# Tuning a nanobody against the molybdopterin synthase sulfur carrier subunit

The target is the molybdopterin synthase sulfur carrier subunit from Dacini, or possibly one domain of it.

Target sequence: MSCVAEDNLVEVKVLFFAKAREISGLSSTTFITEQHIHVSKLLNQICQKFAVDSIRDSCVIAINECYCDNLVNLQEGDEVAIIPAISGG

Starting nanobody, numbered sequentially rather than by an antibody scheme: QVQLVESGGGLVQAGGSLKVSCAASGRASYISVMAWFRQAPGKEREFVSGINRDGSTYYADSVKGRFTISRDNTKNTVSLQMDSLKPEDTAVYYCAADLNVPPGIERSEVYDYWGQGTQVTVSS

Predicted structure:
């Protein structure tokens, strides 16, 4: 017998902006991941799967238009925005 | 969250057939794509075939027309029927799965879950 019920899986909507949209070739996609996840891990997962690693270090995540704590509690249908930093510094 | 176990590997003569299977357990109902990769000694792991939940299938050029992938959603099992086998098909065959269907399913880095592999040896 196998017990696998540590965390729920949720389906979120990932939104790619600016350079992330150009590189991924997508404006949005669905993405299944852990409900309780550190923002840095979530960003790494998304960048790796959608080939956006080249700009990962300059991207931030906003969840439902809010920059939350390092550990987040995702809900079904949450909007996860991948936002590249604006260059010009 | 997901465990994958391959079976069905073995020794077969060139021109013969073999079927390998992969059973998924754990949170297997969430799997969107399942795939087979293979790795021959001294070579890099390469994509063989994949199948989405909706039944869409994908094949590497080297196996098209000879291999057939199928999926049993009730048992969370994927199978690869390998016909007209050649010695160059000799490899460890790995089952892979992912909860998402990103672009480029032939890329091994997009799969989170992997089996231990099953050996297929084709003698001449």
């Amino acid at each position: 017998m196998s017990c696998v019920a540590e965390d729920n899986l949720v389906e979120v909507k990932v939104l790619f902006f600016a350079k992330a949209r150009e590189i991924s070739g997508l404006s949005s996609t669905t993405f299944i991941t852990e409900q309780h996840i550190h923002v840095s891990k979530l960003l790494n997962q998304i960048c790796q799967k959608f080939a956006v690693d080249s700009i990962r270090d300059s991207c931030v995540i906003a969840i439902n238009e809010c920059y939350c704590d390092n550990l987040v509690n995702l809900q079904e249908g949450d909007e996860v925005a991948i936002i590249p930093a604006i260059s010009g510094g | 969250q997901v465990q994958l176990v391959e079976s069905g590997g073995g020794l077969v003569q060139a021109g013969g057939s073999l079927k390998v299977s992969c059973a998924a357990s754990g949170r297997a109902s969430y799997i969107s794509v399942m795939a087979w990769f293979r790795q021959a000694p001294g070579k890099e792991r390469e994509f063989v075939s994949g199948i989405n939940r909706d039944g869409s299938t994908y094949y590497a050029d080297s196996v098209k027309g000879r291999f057939t992938i199928s999926r049993d959603n009730t048992k969370n099992t994927v199978s690869l029927q390998m016909d007209s086998l050649k010695p160059e098909d000799t490899a460890v065959y790995y089952c892979a799965a992912d909860l998402n269907v990103p672009p480029g399913i032939e890329r091994s880095e997009v799969y989170d879950y992997w089996g231990q592999g099953t050996q297929v040896t084709v003698s001449s």

All structures and outcomes here are computed predictions, not laboratory measurements.

## Trial 1: Y30G and R107K

With Y30G and R107K, predicted affinity falls sharply. In the parent, the starting nanobody, Tyr30 of CDR1 rests against the target's strand residue Leu9, while Arg107 of CDR3 only grazes target Ala51. The variant has no reliable docked position. Glycine removes the ring that covered Leu9, a likelier cause than the conservative lysine swap, though the two are not tested separately.

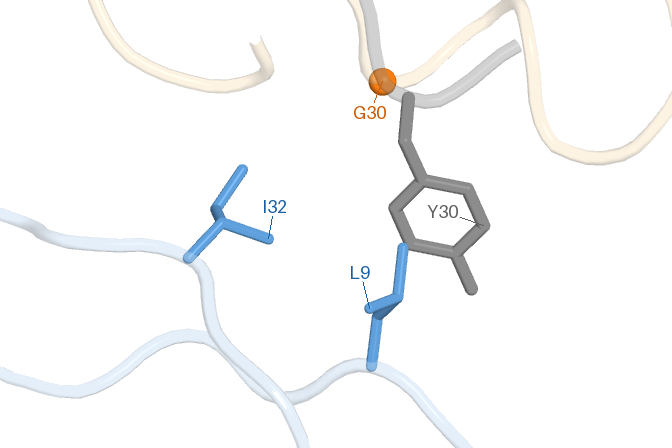
Y30G near target Leu9 and Ile32, with the old side chain in gray, the new one in orange and target residues in blue. These views use one predicted model apiece and draw its polar contacts as dashes; the text goes by what most predictions agree on, which may be fewer bonds.

## Trial 2: Y30W, S32N and G104H

Combining Y30W, S32N and G104H gives a better predicted binder. Where the binder's Tyr30 reached only target Leu9, Trp30 spans both Leu9 and Ile32. Binder positions 32 and 104 previously made no stable contact; now Asn32 brushes target Ile32 and His104 brushes target Ala51. A broader ring over two hydrophobic strand residues plausibly helps, but the gain belongs to the set. All three mutations enter the new parent.

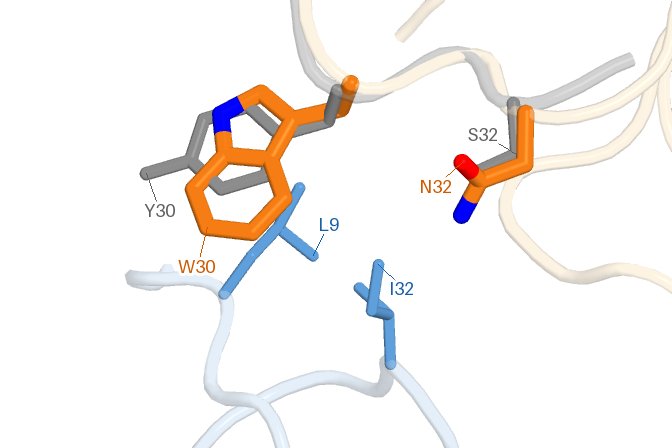
Y30W and S32N beside target Leu9 and Ile32.

## Trial 3: R27Y and D98N

The predicted effect of R27Y with D98N is strongly negative. The parent's Arg27, in CDR1, touches target Glu6 and Leu9, forms a salt bridge with Glu6 and hydrogen-bonds to the Asp7 backbone. Asp98, in CDR3, forms a salt bridge with the target's helical Lys49. Both replacements are neutral, so losing two charge pairs may explain why the variant cannot be placed with confidence. The parent is kept.

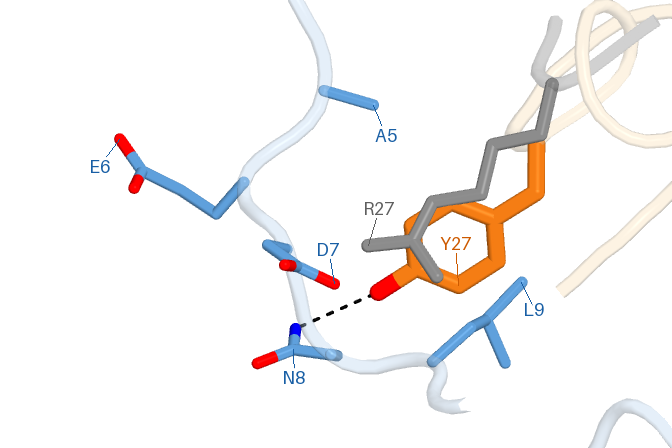
R27Y beside the target stretch from Ala5 to Leu9.

## Trial 4: N100Y, E109T and D112M

Three CDR3 mutations, N100Y, E109T and D112M, make a much poorer predicted binder. In the parent, Asn100 lies against target Phe31 and Ile32 and hydrogen-bonds to the Ile32 backbone. Glu109 bonds through its own backbone to target Gln48, and Asp112 gives target Lys49 a second salt bridge. No dependable complex emerges. Tyrosine probably cannot copy the short amide's bond, and methionine has no charge to offer the lysine.

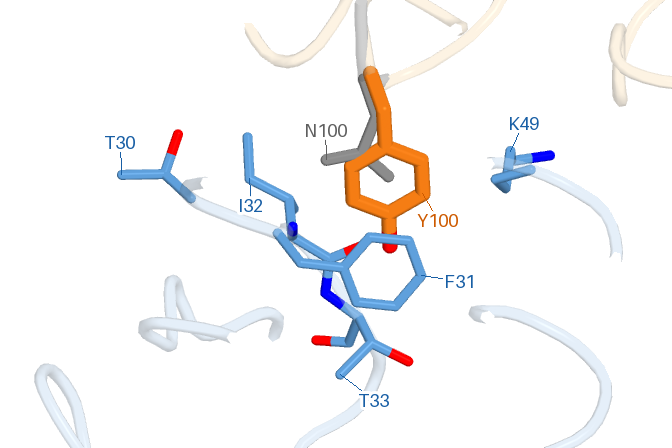
N100Y, with the variant laid onto the parent's pose, near target Thr30 to Thr33 and Lys49.

## Trial 5: W30F, N100Y and P103W

Predicted affinity drops steeply with W30F, N100Y and P103W. The binder gives up the tryptophan over target Leu9 and Ile32, the asparagine bonded to the Ile32 backbone, and the CDR3 proline resting on the target's helical Phe50. The new binding mode is too uncertain to read. Tyr100 is shared with the previous trial, which makes it a suspect without isolating it.

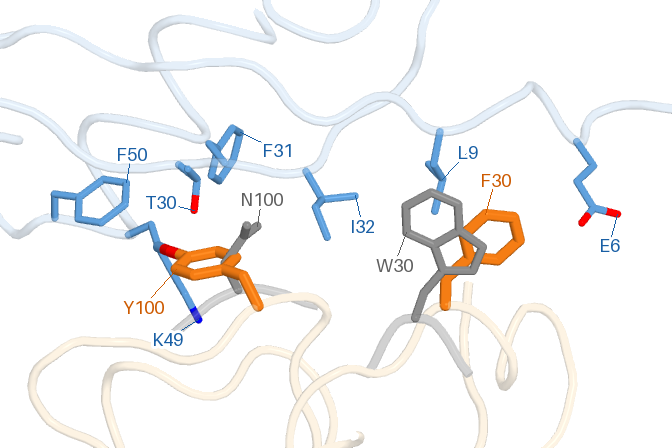
N100Y and W30F among target residues including Leu9, Phe31, Ile32 and Phe50.

## Trial 6: N100P and P103V

N100P and P103V together have a large negative predicted effect. The parent's Asn100 holds target Phe31 and Ile32, and its Pro103 meets target Phe50; the variant finds no convincing position. Proline at 100 cannot donate a hydrogen bond, and moving a proline within CDR3 may also reshape the loop.

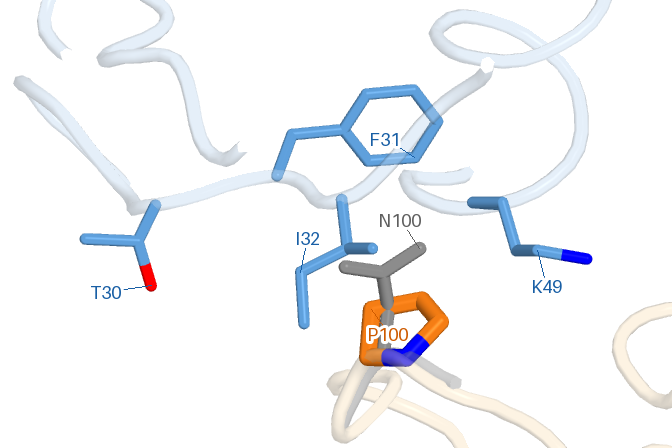
N100P, with the variant superimposed on the parent's pose, near target Thr30, Phe31, Ile32 and Lys49.

## Trial 7: D98H, N100V and V110S

The variant carrying D98H, N100V and V110S is a far poorer predicted binder. Histidine removes the negative charge facing target Lys49, and valine has no side-chain group to bond with the target's Ile32 backbone. The parent's Val110 bonds to Lys49 through its main chain, which serine could in principle still do. The two lost polar groups therefore seem the likelier causes, although the docking is too doubtful to confirm this.

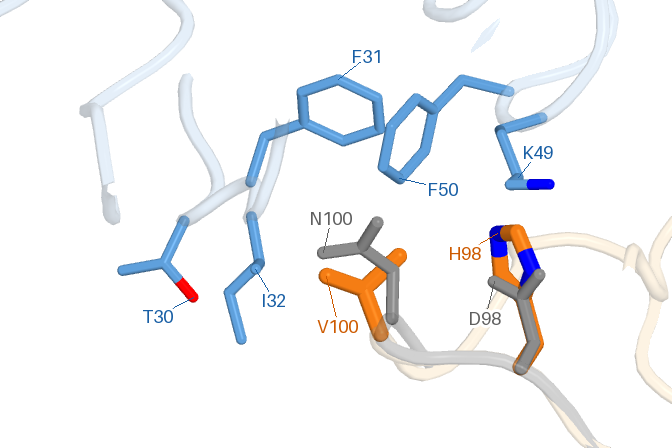
N100V and D98H, with the variant overlaid on the parent's pose, near target Phe31, Ile32, Lys49 and Phe50.

## Trial 8: R27M and N100G

Under R27M and N100G, predicted affinity falls a long way, and no trustworthy arrangement remains. Methionine has much of the binder arginine's length but cannot reproduce its bonds to target Glu6 and Asp7. Glycine at 100 leaves no side chain for target Phe31 and Ile32. Large, rigid, branched and minimal replacements for Asn100 have all fared badly, always alongside other mutations, suggesting that its amide matters.

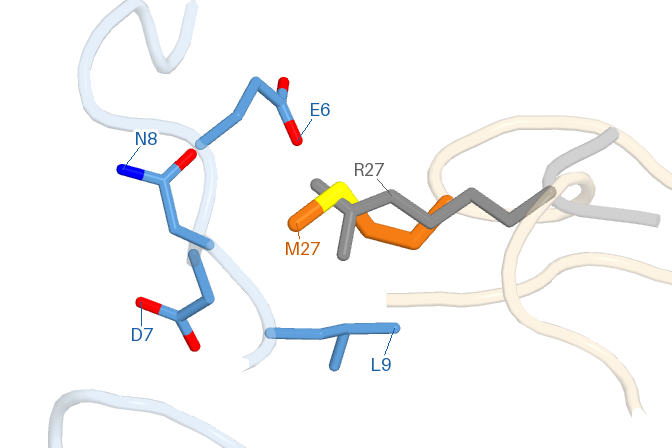
R27M beside target Glu6, Asp7, Asn8 and Leu9.

## Trial 9: L99I and D112E

The predicted effect of L99I and D112E is negative. In the parent's CDR3, Leu99 nestles against target Leu9 and Ile32, and Asp112 pairs with target Lys49. Both mutations preserve the chemistry, yet the complex becomes uncertain. Geometry may be responsible: isoleucine branches closer to the backbone, and glutamate holds its charge one carbon farther out.

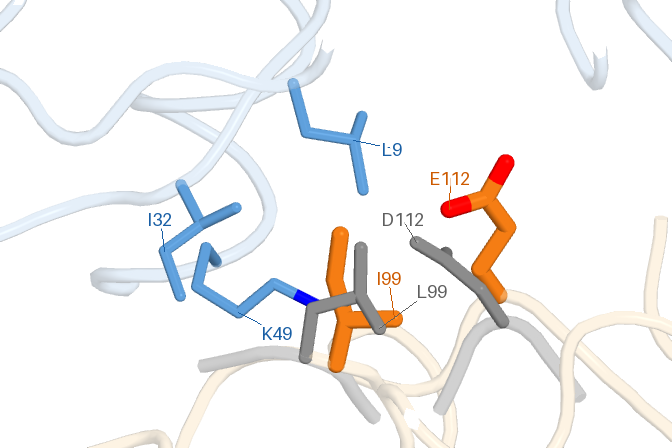
L99I and D112E with target Leu9, Ile32 and Lys49.

## Trial 10: L99A, N100V and V110Y

L99A, N100V and V110Y lower predicted affinity greatly. Alanine shortens the binder's reach toward target Leu9 and Ile32, valine removes the amide bonded to the Ile32 backbone, and tyrosine adds bulk where the binder's main chain meets target Lys49. With no credible docking to inspect, a weakened hold on the target's strands is only an inference.

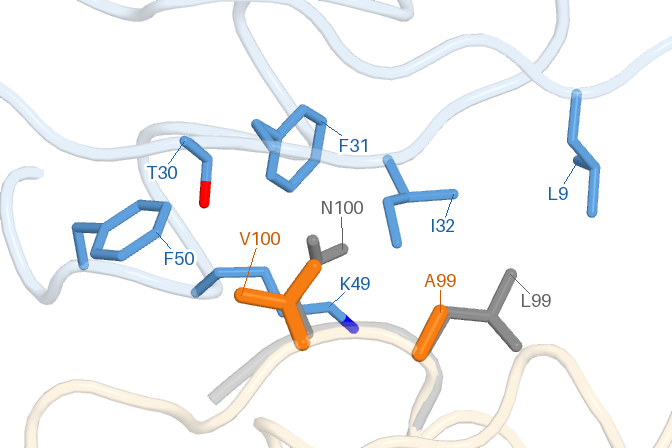
N100V and L99A, with the variant laid onto the parent's pose, near target Leu9, Phe31 and Ile32.

## Trial 11: N32R, P102S and P103F

A poorer predicted binder results from N32R, P102S and P103F. The binder's Arg32 trades a faint touch on target Ile32 for a hydrogen bond to Thr30. Ser102 loses the proline's contact with target Lys49, and Phe103 meets target Leu26 instead of Phe50. Elsewhere, binder Arg27 loses its bonds to Glu6 and Asp7, and binder Leu99 leaves Leu9. The nanobody appears to shift, giving up more than the new contacts repay.

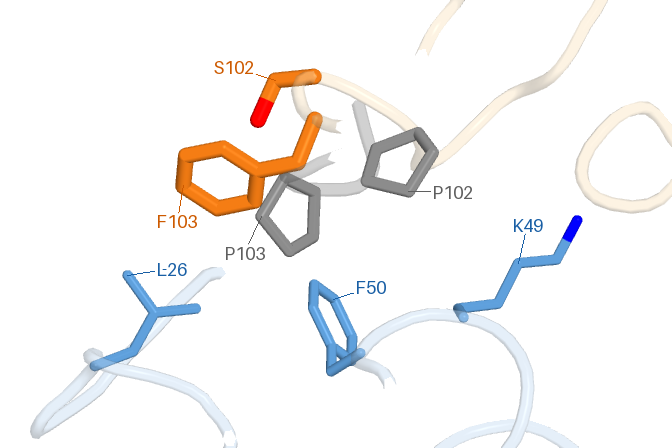
P103F and P102S with target Leu26, Lys49 and Phe50.

## Trial 12: R27Y, D98Q and P103V

Predicted affinity falls with R27Y, D98Q and P103V. The binder's Tyr27 keeps target Leu9 but loses Glu6 and Asp7, while Gln98 touches target Lys49 without a salt bridge. Val103 retains target Phe50, adds Ala51 and makes a backbone-to-backbone hydrogen bond with Lys49, although binder Val110 loses its own bond to that lysine. The missing charge pairs probably outweigh any gain at 103.

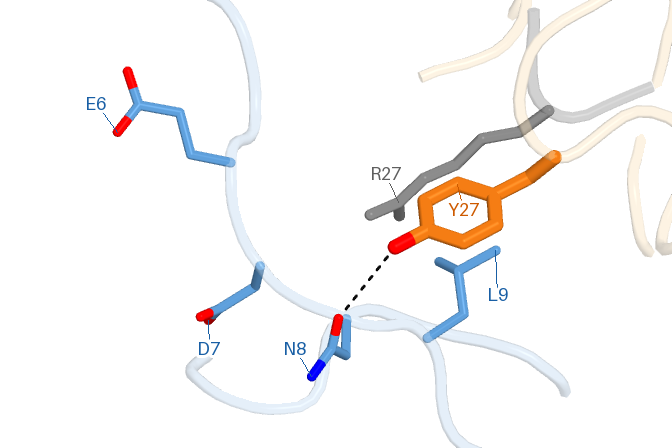
R27Y beside target Glu6, Asp7, Asn8 and Leu9.

## Trial 13: D98Y and P102Y

D98Y with P102Y has a strongly negative predicted effect. The parent's Asp98 and Pro102 both lie against target Lys49, the aspartate also pairing with its charge. The variant's placement is unresolved. Two large rings may crowd the lysine, and neither replaces the salt bridge.

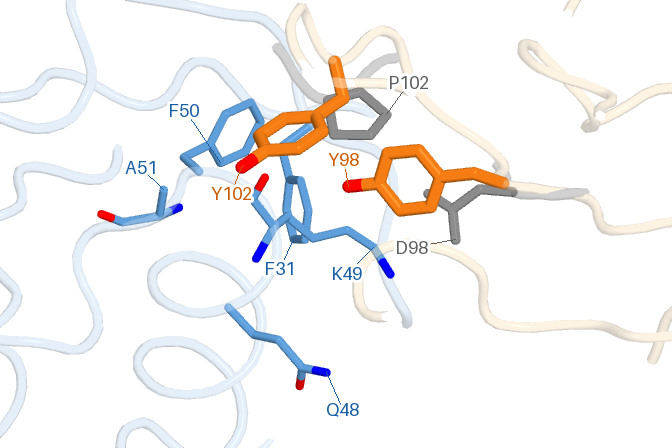
P102Y and D98Y, with the variant superimposed on the parent's pose, near target Phe31 and Gln48 to Ala51.

## Trial 14: W30F and D98E

W30F and D98E leave predicted affinity about unchanged. The binder's Phe30 keeps target Leu9 but no longer reaches Ile32, and framework residue Gln1 gains a contact with Leu9. Glu98 preserves both the close contact and the salt bridge with target Lys49. This suggests that position 98 tolerates extra length if the charge stays, and that position 30 accepts a smaller ring. The parent stays in place.

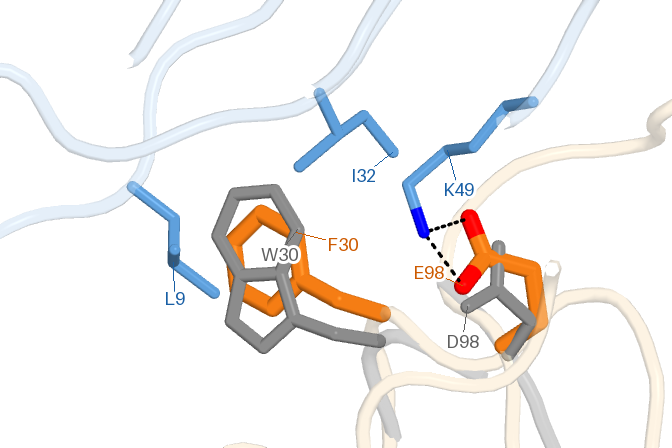
W30F and D98E with target Leu9, Ile32 and Lys49.

## Trial 15: N52R and P103L

With N52R and P103L, predicted affinity rises sharply. Binder position 52, in CDR2, has no stable target contact before or after. Pro103 met only target Phe50, whereas Leu103 touches both Phe50 and the helical Ser24 and forms a backbone-to-backbone hydrogen bond with Lys49. Leucine supplies a backbone NH that proline lacks, plus longer hydrophobic reach. It is the likelier contributor, though an indirect effect of Arg52 cannot be excluded. Both mutations pass into the new parent.

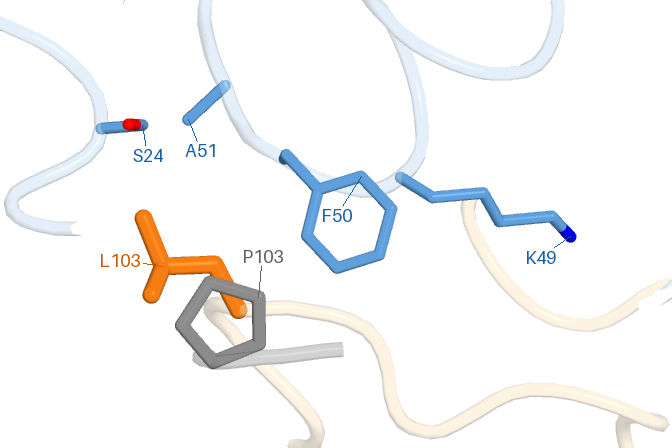
P103L with target Ser24, Lys49, Phe50 and Ala51.

## Trial 16: D98Q and V110Q

D98Q and V110Q yield a much poorer predicted binder. The binder's Gln98 still touches target Lys49 but loses the salt bridge. Position 110 exchanges its main-chain bond to Lys49 for a hydrogen bond to the target's Gln48 backbone, and binder Leu103 loses target Ser24. Two polar links to Lys49 vanish together, which likely loosens CDR3 against this helix. Neither mutation is kept.

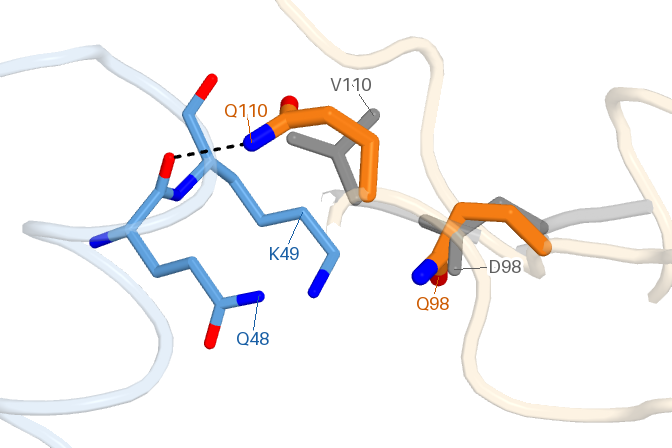
V110Q and D98Q with target Gln48 and Lys49.

## Trial 17: V33I, S56T and E109D

The predicted effect of V33I, S56T and E109D is positive. Binder positions 33 in CDR1 and 56 in CDR2 make no lasting target contact in either form, and Asp109 keeps the backbone hydrogen bond that Glu109 made to target Gln48. The contacts do not explain the gain. All three mutations are retained.

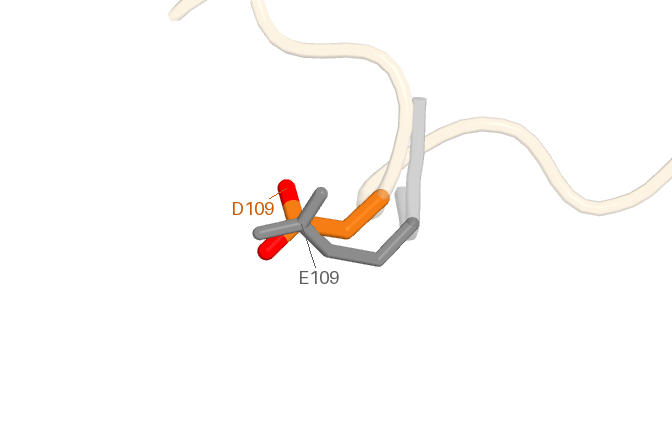
E109D, with no target residue close enough to be drawn.

## The final design

The best design is the variant from trial 17, which carries Y30W, S32N, V33I, N52R, S56T, P103L, G104H and E109D. It is a far better predicted binder than the start, with a confidently modelled interface.

Final sequence: QVQLVESGGGLVQAGGSLKVSCAASGRASWINIMAWFRQAPGKEREFVSGIRRDGTTYYADSVKGRFTISRDNTKNTVSLQMDSLKPEDTAVYYCAADLNVPLHIERSDVYDYWGQGTQVTVSS

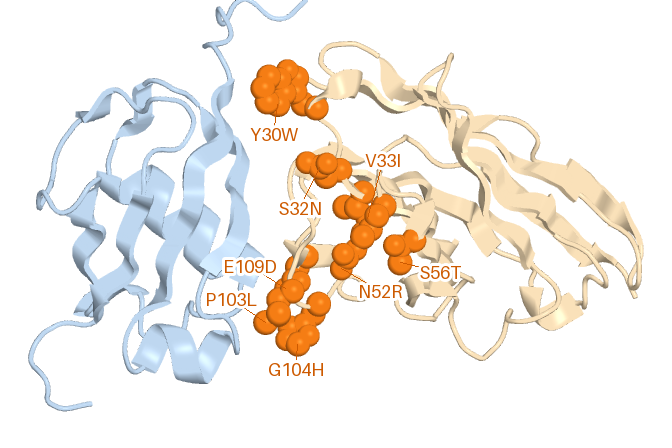
The final complex, with the target in pale blue, the binder in pale orange and side chains that differ from the start as orange spheres.

## What this target wants from a binder

On the target's strands, the predictions favor hydrophobic cover for Leu9 and Ile32, supplied by leucine at binder position 99 and an aromatic ring at 30. Tryptophan reaches both residues, though phenylalanine appears tolerated. Beside them, binder Asn100 fits against Phe31 and bonds to the Ile32 backbone, while binder Arg27 engages Glu6 and Asp7 in the nearby loop.

Around target Lys49, the predictions favor acidic side chains at binder positions 98 and 112, with aspartate or glutamate at 98 and aspartate at 112. Binder positions 103 and 110 add main-chain hydrogen bonds to Lys49, and 109 adds one to Gln48. Leucine at 103 also covers target Ser24 and Phe50.

The predictions disfavor removing the charge at binder position 27, 98 or 112, replacing Asn100, Leu99 or Val110, stripping the ring from 30, and putting large aromatics at 102 or 103. Because every trial combines mutations, these preferences are inferred from patterns and are firmest where they recur, as with Asn100 and the negative charge at 98.